# Substitutions in a minibinder directed at a putative bacterial nucleotidyltransferase

Target, a putative bacterial nucleotidyltransferase (possibly a single domain): MVEMYMIWITSDRIEPTMKVKNVKIPIAQIKELCQLYHINKFALFGSVLRDDFMPNSDIDVLVEFQVGYTPGFFKLHQIQEEISQLFDGRKIDLVTPKFLNYQIRDQILDEMEVCYVAKG

Starting minibinder: PKKISEKELKKDFFEALRGNKKMSDEEKEHMFKLLYKAVKGKATKKEKKEIKKNSKDYDVDPEDFRDFVKNKEKNQ

Backbone model:
């Protein structure tokens, strides 16, 4: 599923996205987590999508919460740890669009690989 | 049910608050000590009043911290 979606995206991007295969993408579990926490979009970005991904690299994850469901700092950390368990305990660097400056946000949105979008 | 170590909890507290721009590292350290004492049931009236003031000033909800500790202890 993710690989087929990525083929279209990679034709238009600077960085290769074939390296999403560096980690297993547990789509069903990601969907369940997103529904539980009211997440509208779950995406990977950064080195996990590139050739420079290492065995000890963090996985960069972007999530967008439904309006009114943005968690506080402690709950966000809990969600980050739950996502880590979905990726075999690998360290997750979880961010939201609000924590990014405008220029970095646009770059990430252009590069990211979307794994889940709420029904729309 | 097992109690999370103070060292482990402090590490997670600092990680959780890494995006909080209202507190210095010294203020985070002090806030952690107060919140940890409160979770252990050992905070004085003066310390409880300080926690209430700090939660307002720094956007750190002590009830969210209690839930944070409970969740960490479930996963031990």
């Amino acid at each position: 599923m993710v690989e087929m979606y990525m083929i279209w995206i990679t034709s238009d991007r600077i960085e290769p996205t074939m390296k999403v295969k560096n980690v297993k993408i547990p789509i069903a579990q990601i969907k369940e987590l997103c529904q539980l926490y009211h997440i509208n979009k779950f995406a990977l970005f950064g080195s996990v999508l590139r050739d420079d991904f290492m065995p000890n690299s963090d996985i960069d994850v972007l999530v967008e919460f439904q309006v009114g469901y943005t968690p506080g700092f402690f709950k966000l950390h809990q969600i980050q740890e739950e996502i880590s368990q979905l990726f075999d305990g690998r360290k997750i660097d979880l961010v939201t669009p609000k924590f990014l400056n405008y220029q970095i946000r646009d770059q990430i949105l252009d590069e990211m690989e979307v794994c889940y979008v709420a029904k729309g | 049910p097992k109690k999370i170590s103070e060292k482990e909890l402090k590490k997670d507290f600092f990680e959780a608050l890494r995006g909080n721009k209202k507190m210095s590292d010294e203020e985070k350290e002090h806030m952690f000590k107060l919140l940890y004492k409160a979770v252990k049931g050992k905070a004085t009236k003066k310390e409880k009043k300080e926690i209430k003031k700090n939660s307002k000033d720094y956007d750190v909800d002590p009830e969210d911290f209690r839930d944070f500790v409970k969740n960490k202890e479930k996963n031990q």

All structures were computed rather than measured, and each change in binding reflects how a structure prediction model scored that mutant's interface.

## 1. A16M

The A16M mutant was far inferior to its parent, the starting design, by the score. In the parent, A16 lay on the binder's first helix with its methyl group against the target's F74 and H77. With methionine there, the model could not place the binder reliably. Alanine lets a helix approach a surface very closely, and the longer side chain probably had too little room.

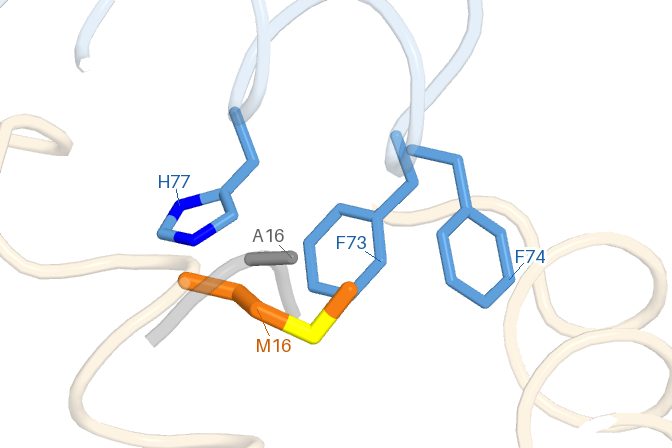
A16M beside target residues F73, F74 and H77, with the old side chain in gray, the new in orange and the target's residues in blue. Throughout, dashed lines are the polar contacts of just the one model drawn; only those that persist from model to model count as bonds in the text.

## 2. F13R

F13R also scored far below the parent. F13, one turn earlier on the same helix, had rested against the target's F74, whereas the arginine mutant had no dependable docked structure. The likely cost was replacing a contact between two nonpolar rings with a charged group that is hard to shield from water.

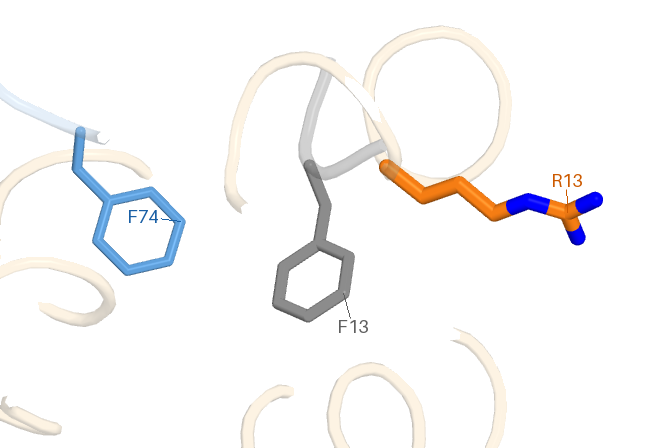
F13R laid onto the parent's pose, with target residue F74.

## 3. L17K

By the score, L17K was greatly inferior. L17, also in the first helix, had touched both F73 and F74 of the target, and its replacement left the binding mode uncertain. Branched, nonpolar leucine suits a pair of phenylalanines, which presumably offered nothing to compensate for burying lysine's charge.

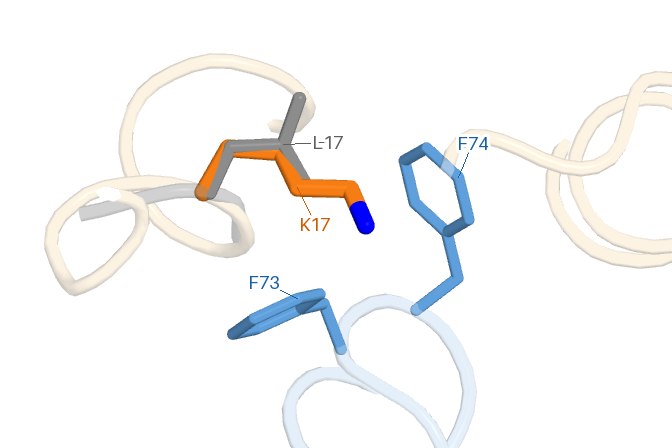
L17K laid onto the parent's pose, with target residues F73 and F74.

## 4. D64I

Substituting D64I gave a mutant that scored far worse than the parent. D64, on the binder's fourth helix, had only grazed the target's F74, yet isoleucine yielded no trustworthy complex. So light a contact did not explain the loss, although it showed that a hydrophobic residue near F74 was not automatically favorable.

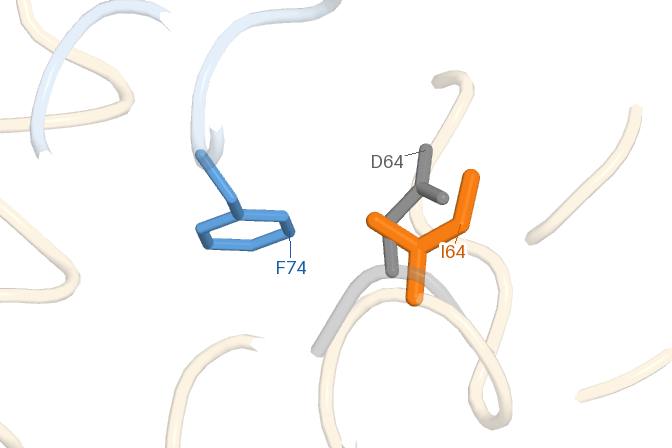
D64I laid onto the parent's pose, with target residue F74.

## 5. F68H

F68H was inferior by the score. From the fourth helix, F68 had leaned on the target's F74 and H77, and the histidine mutant could not be docked with confidence. Histidine retains a flat ring, but a smaller and more polar one, which may have covered this surface less well.

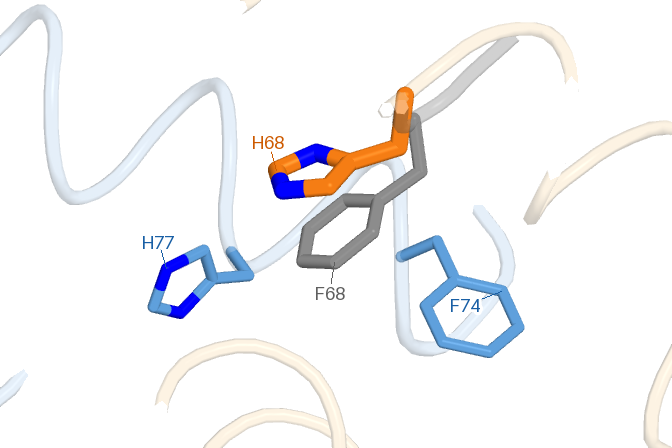
F68H laid onto the parent's pose, with target residues F74 and H77.

## 6. N71K

The score placed N71K below the parent. N71, further along the fourth helix, had lain against the target's Q78 and formed a hydrogen bond with it. Lysine might have been expected to suit the nearby target glutamates E81 and E82, but no reliable arrangement emerged. Complementary charge was apparently not enough to replace the contact with Q78.

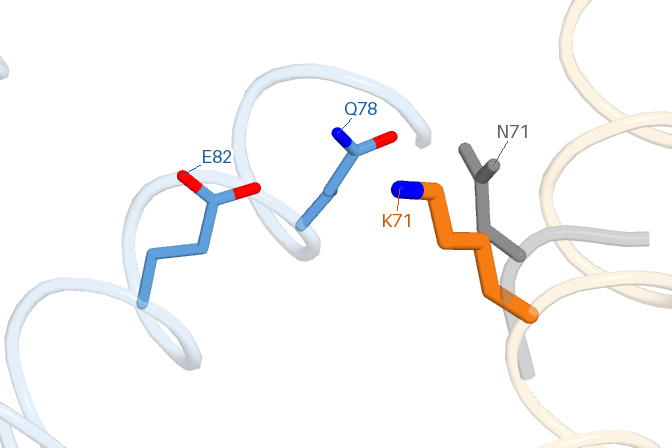
N71K with target residues Q78 and E82.

## 7. F68L

F68L likewise proved inferior by the score. Leucine kept the position nonpolar, but the binder's placement became uncertain, and with it the packing F68 had made on the target's F74 and H77. Together with the histidine result, this suggested that the site favored both the size and the nonpolar face of a phenyl ring.

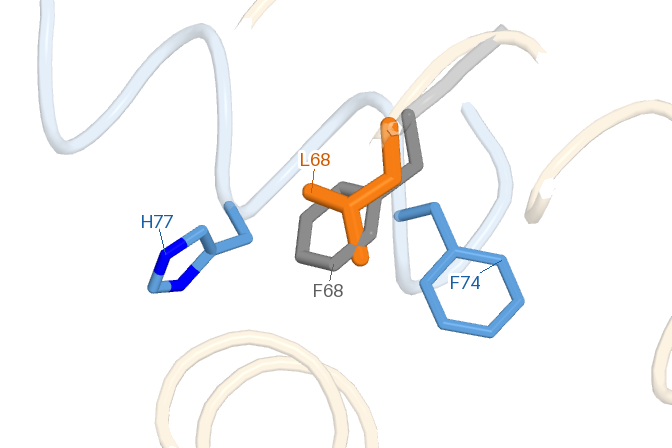
F68L laid onto the parent's pose, with target residues F74 and H77.

## 8. N71Y

N71Y was far superior by the score and became the new parent. Tyrosine gave up asparagine's hydrogen bond to the target's Q78 but still packed against that residue, and it reached E81 for a new hydrogen bond. Elsewhere, the binder's D64 settled against the target's G72 and gained hydrogen bonds to the backbone of F73 and F74, while the binder's E15 lost contact with the target's H77.

The broad ring may therefore have seated the whole fourth helix more favorably. The new contacts also offered a possible explanation for D64I, since a carboxylate can accept hydrogen bonds from exposed backbone amides and isoleucine's side chain cannot.

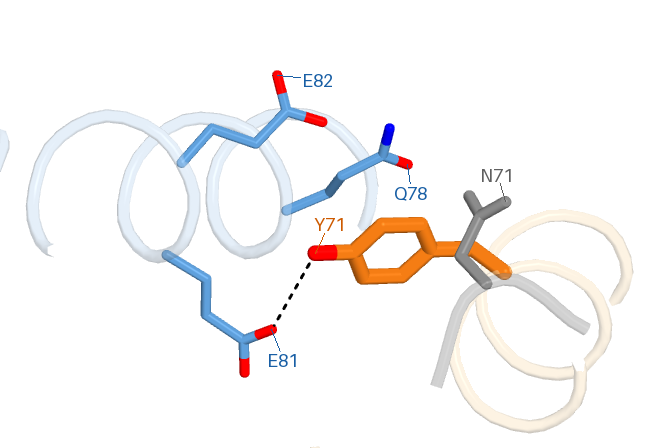
N71Y with target residues Q78, E81 and E82.

## 9. Y71I

Against the new parent, Y71I was inferior by the score. Isoleucine still touched the target's Q78 but could not hydrogen bond to E81. The binder's F68 also lost a contact with Q78, although its E15 returned to the target's H77. Nonpolar bulk alone seemed a poor substitute for tyrosine's long, flat, hydroxyl-bearing side chain, and Y71 was retained.

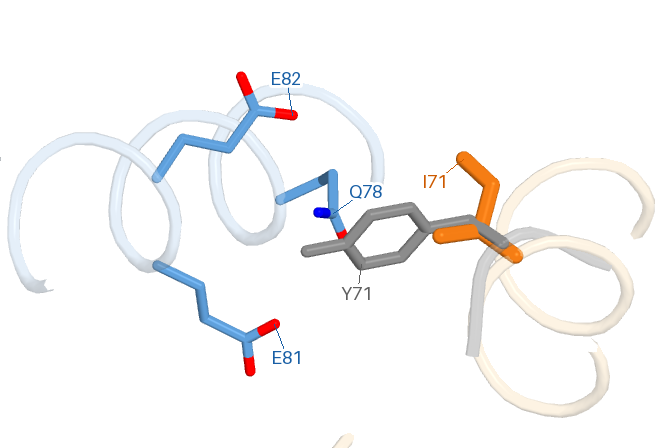
Y71I with target residues Q78, E81 and E82.

## 10. G19Y

G19Y scored as superior to the parent and was carried forward alongside N71Y. G19, in the loop after the binder's first helix, had scarcely reached the target's F73. Tyrosine packed against the target's V95 and F99 and formed a hydrogen bond with D93. The neighboring binder residue R18 gained a hydrogen bond to the backbone of the target's L94, and the binder's E15 regained the target's H77.

The improvement probably came from extending the interface toward the target strand bearing D93 and V95, where a nonpolar ring with a polar tip could serve both kinds of neighbor.

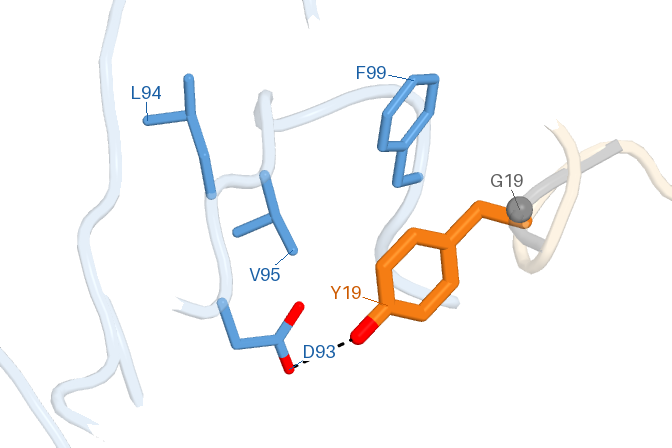
G19Y with target residues D93, L94, V95 and F99.

## 11. K21M

Introduced into the G19Y/N71Y parent, K21M was inferior by the score. Neither lysine nor methionine at this loop position made a consistent contact with the target. Even so, the binder's D12 lost a hydrogen bond to the target's H77, and its D64 lost both the packing on G72 and the backbone hydrogen bond to F73. The effect appeared indirect, and the local contacts did not explain it.

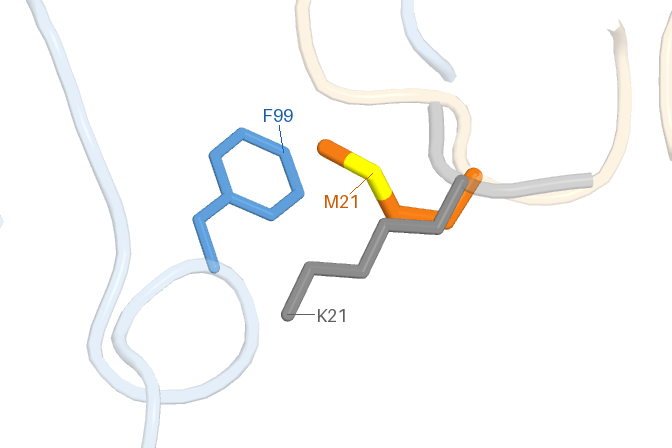
K21M with target residue F99.

## 12. F65W

The score did not distinguish F65W from the parent, so F65 was kept. Both aromatic side chains packed from the fourth helix onto the target's F74. There seemed to be room for the larger indole, but it found no additional partner.

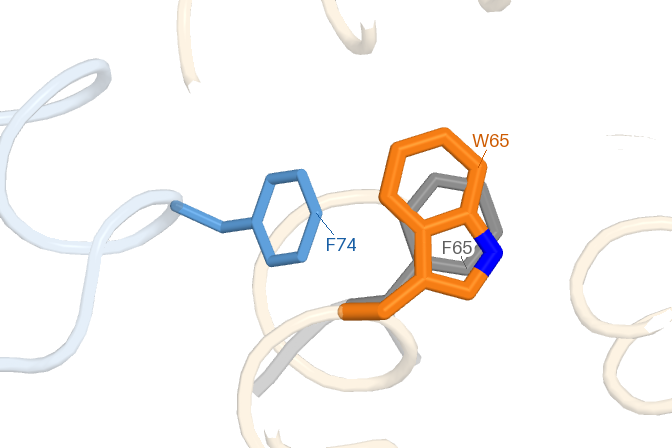
F65W with target residue F74.

## 13. V60I

V60I was comparable to the parent by the score and was not adopted. V60, in a binder loop, had packed against the target's F74, whereas isoleucine only brushed it. The position apparently tolerated either branched nonpolar residue, and the larger one did not bring a closer contact.

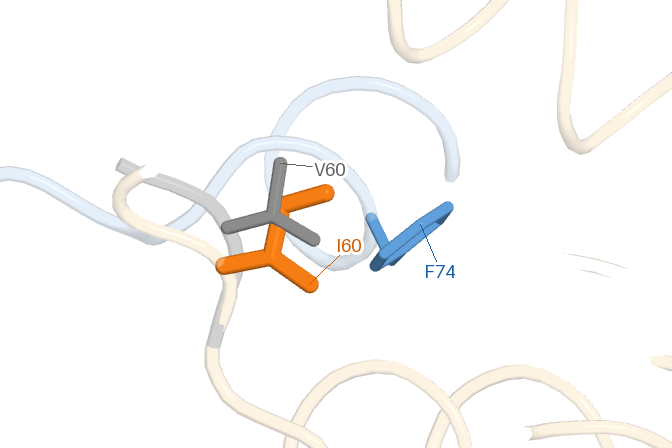
V60I with target residue F74.

## 14. R18M

R18M gave an inferior score. From the loop after the first helix, R18 had formed a salt bridge with the target's D93 and hydrogen bonds to Q80 and the backbone of L94. Methionine held no lasting contact with the target. It preserves much of arginine's length, so the loss pointed to the guanidinium group, which supplies a positive charge and several hydrogen bond donors at once.

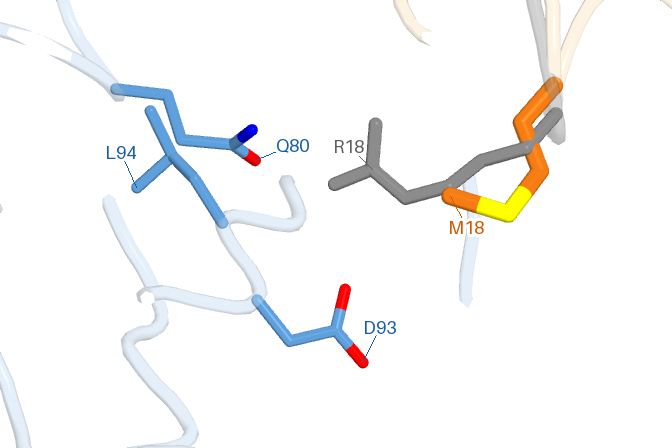
R18M with target residues Q80, D93 and L94.

## 15. D12I

D12I scored about level with the parent, which remained unchanged. D12, in the first helix, had packed on the target's H77 and hydrogen bonded to it, but also lay near the like charge of E81. Isoleucine kept the packing while removing both the hydrogen bond and the charge, and the binder's Y71 lost its bond to E81.

Relief of repulsion may have offset these losses. The result also cautioned against attributing all of Y71's benefit to that one hydrogen bond.

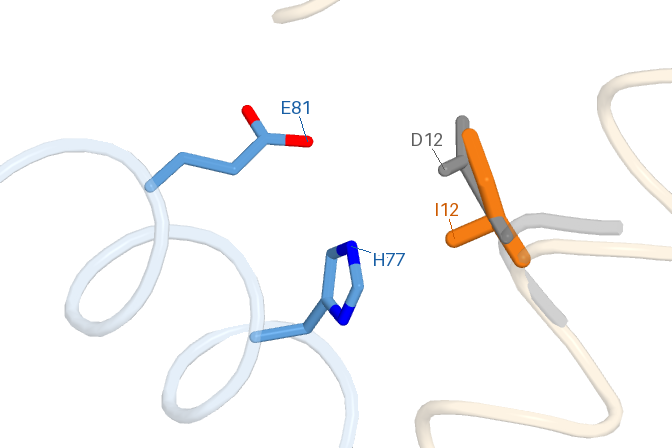
D12I with target residues H77 and E81.

## 16. Y71A

By the score, Y71A was inferior to the parent. Alanine made only marginal contact with the target's Q78 and none with E81. The binder's D12 lost its hydrogen bond to the target's H77, and its D64 lost the contact with G72 and the bond to the F73 backbone. These D64 contacts had first appeared with N71Y, which supported the inference that tyrosine helped position the fourth helix.

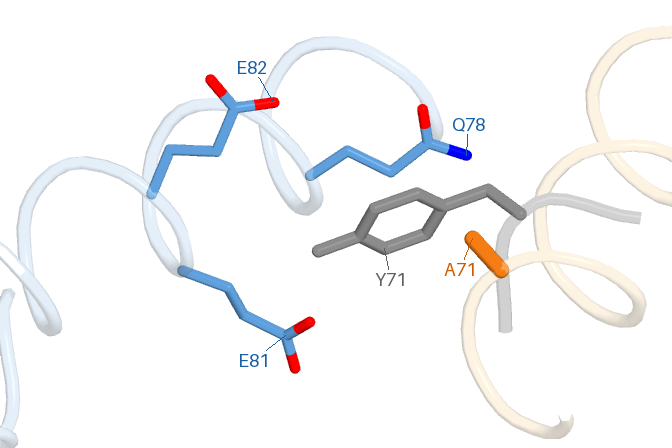
Y71A with target residues Q78, E81 and E82.

## 17. A16H

A16H was far inferior by the score. Where alanine had fitted against the target's F74 and H77, histidine left the model without a credible complex. A flexible nonpolar chain and a polar ring had both been heavily penalized here, making size the most likely shared cause.

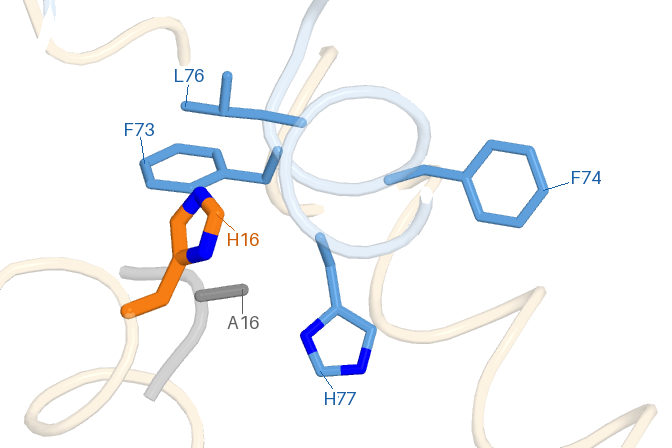
A16H with target residues F73, F74, L76 and H77.

## The final design and the target's preferences

The best design was G19Y/N71Y, which was far superior to the starting minibinder by the score and had a confidently predicted interface.

Final minibinder: PKKISEKELKKDFFEALRYNKKMSDEEKEHMFKLLYKAVKGKATKKEKKEIKKNSKDYDVDPEDFRDFVKYKEKNQ

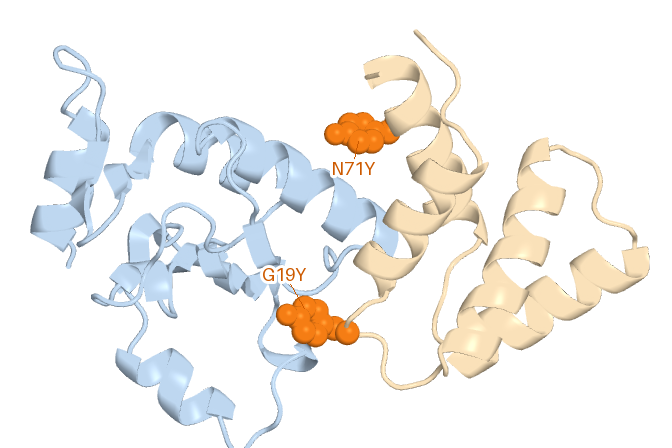
The final complex, with the target in pale blue, the binder in pale orange and the side chains that differ from the start as orange spheres.

The predictions favored a close, nonpolar fit around the target's F73, F74 and H77. The binder supplied this with an aromatic ring at F13, a very small side chain at A16, a branched hydrophobe at L17 and a phenyl ring at F68. Binder positions 60 and 65 accepted larger hydrophobes without gain.

Around this core, the model favored specific polar partners. The binder's D64 met the target backbone from F73 to K75, and R18 engaged Q80, D93 and the L94 backbone. Tyrosine suited two sites that combined packing with an acidic partner: binder position 19, against V95, F99 and D93, and position 71, against Q78 and E81. The binder's K72 also formed a salt bridge with E81, although it was never varied.

The changes to avoid, according to the predictions, were added bulk at binder position 16, positive charge at 13 or 17, smaller side chains at 68 or 71, and nonpolar replacements for R18, K21 or D64.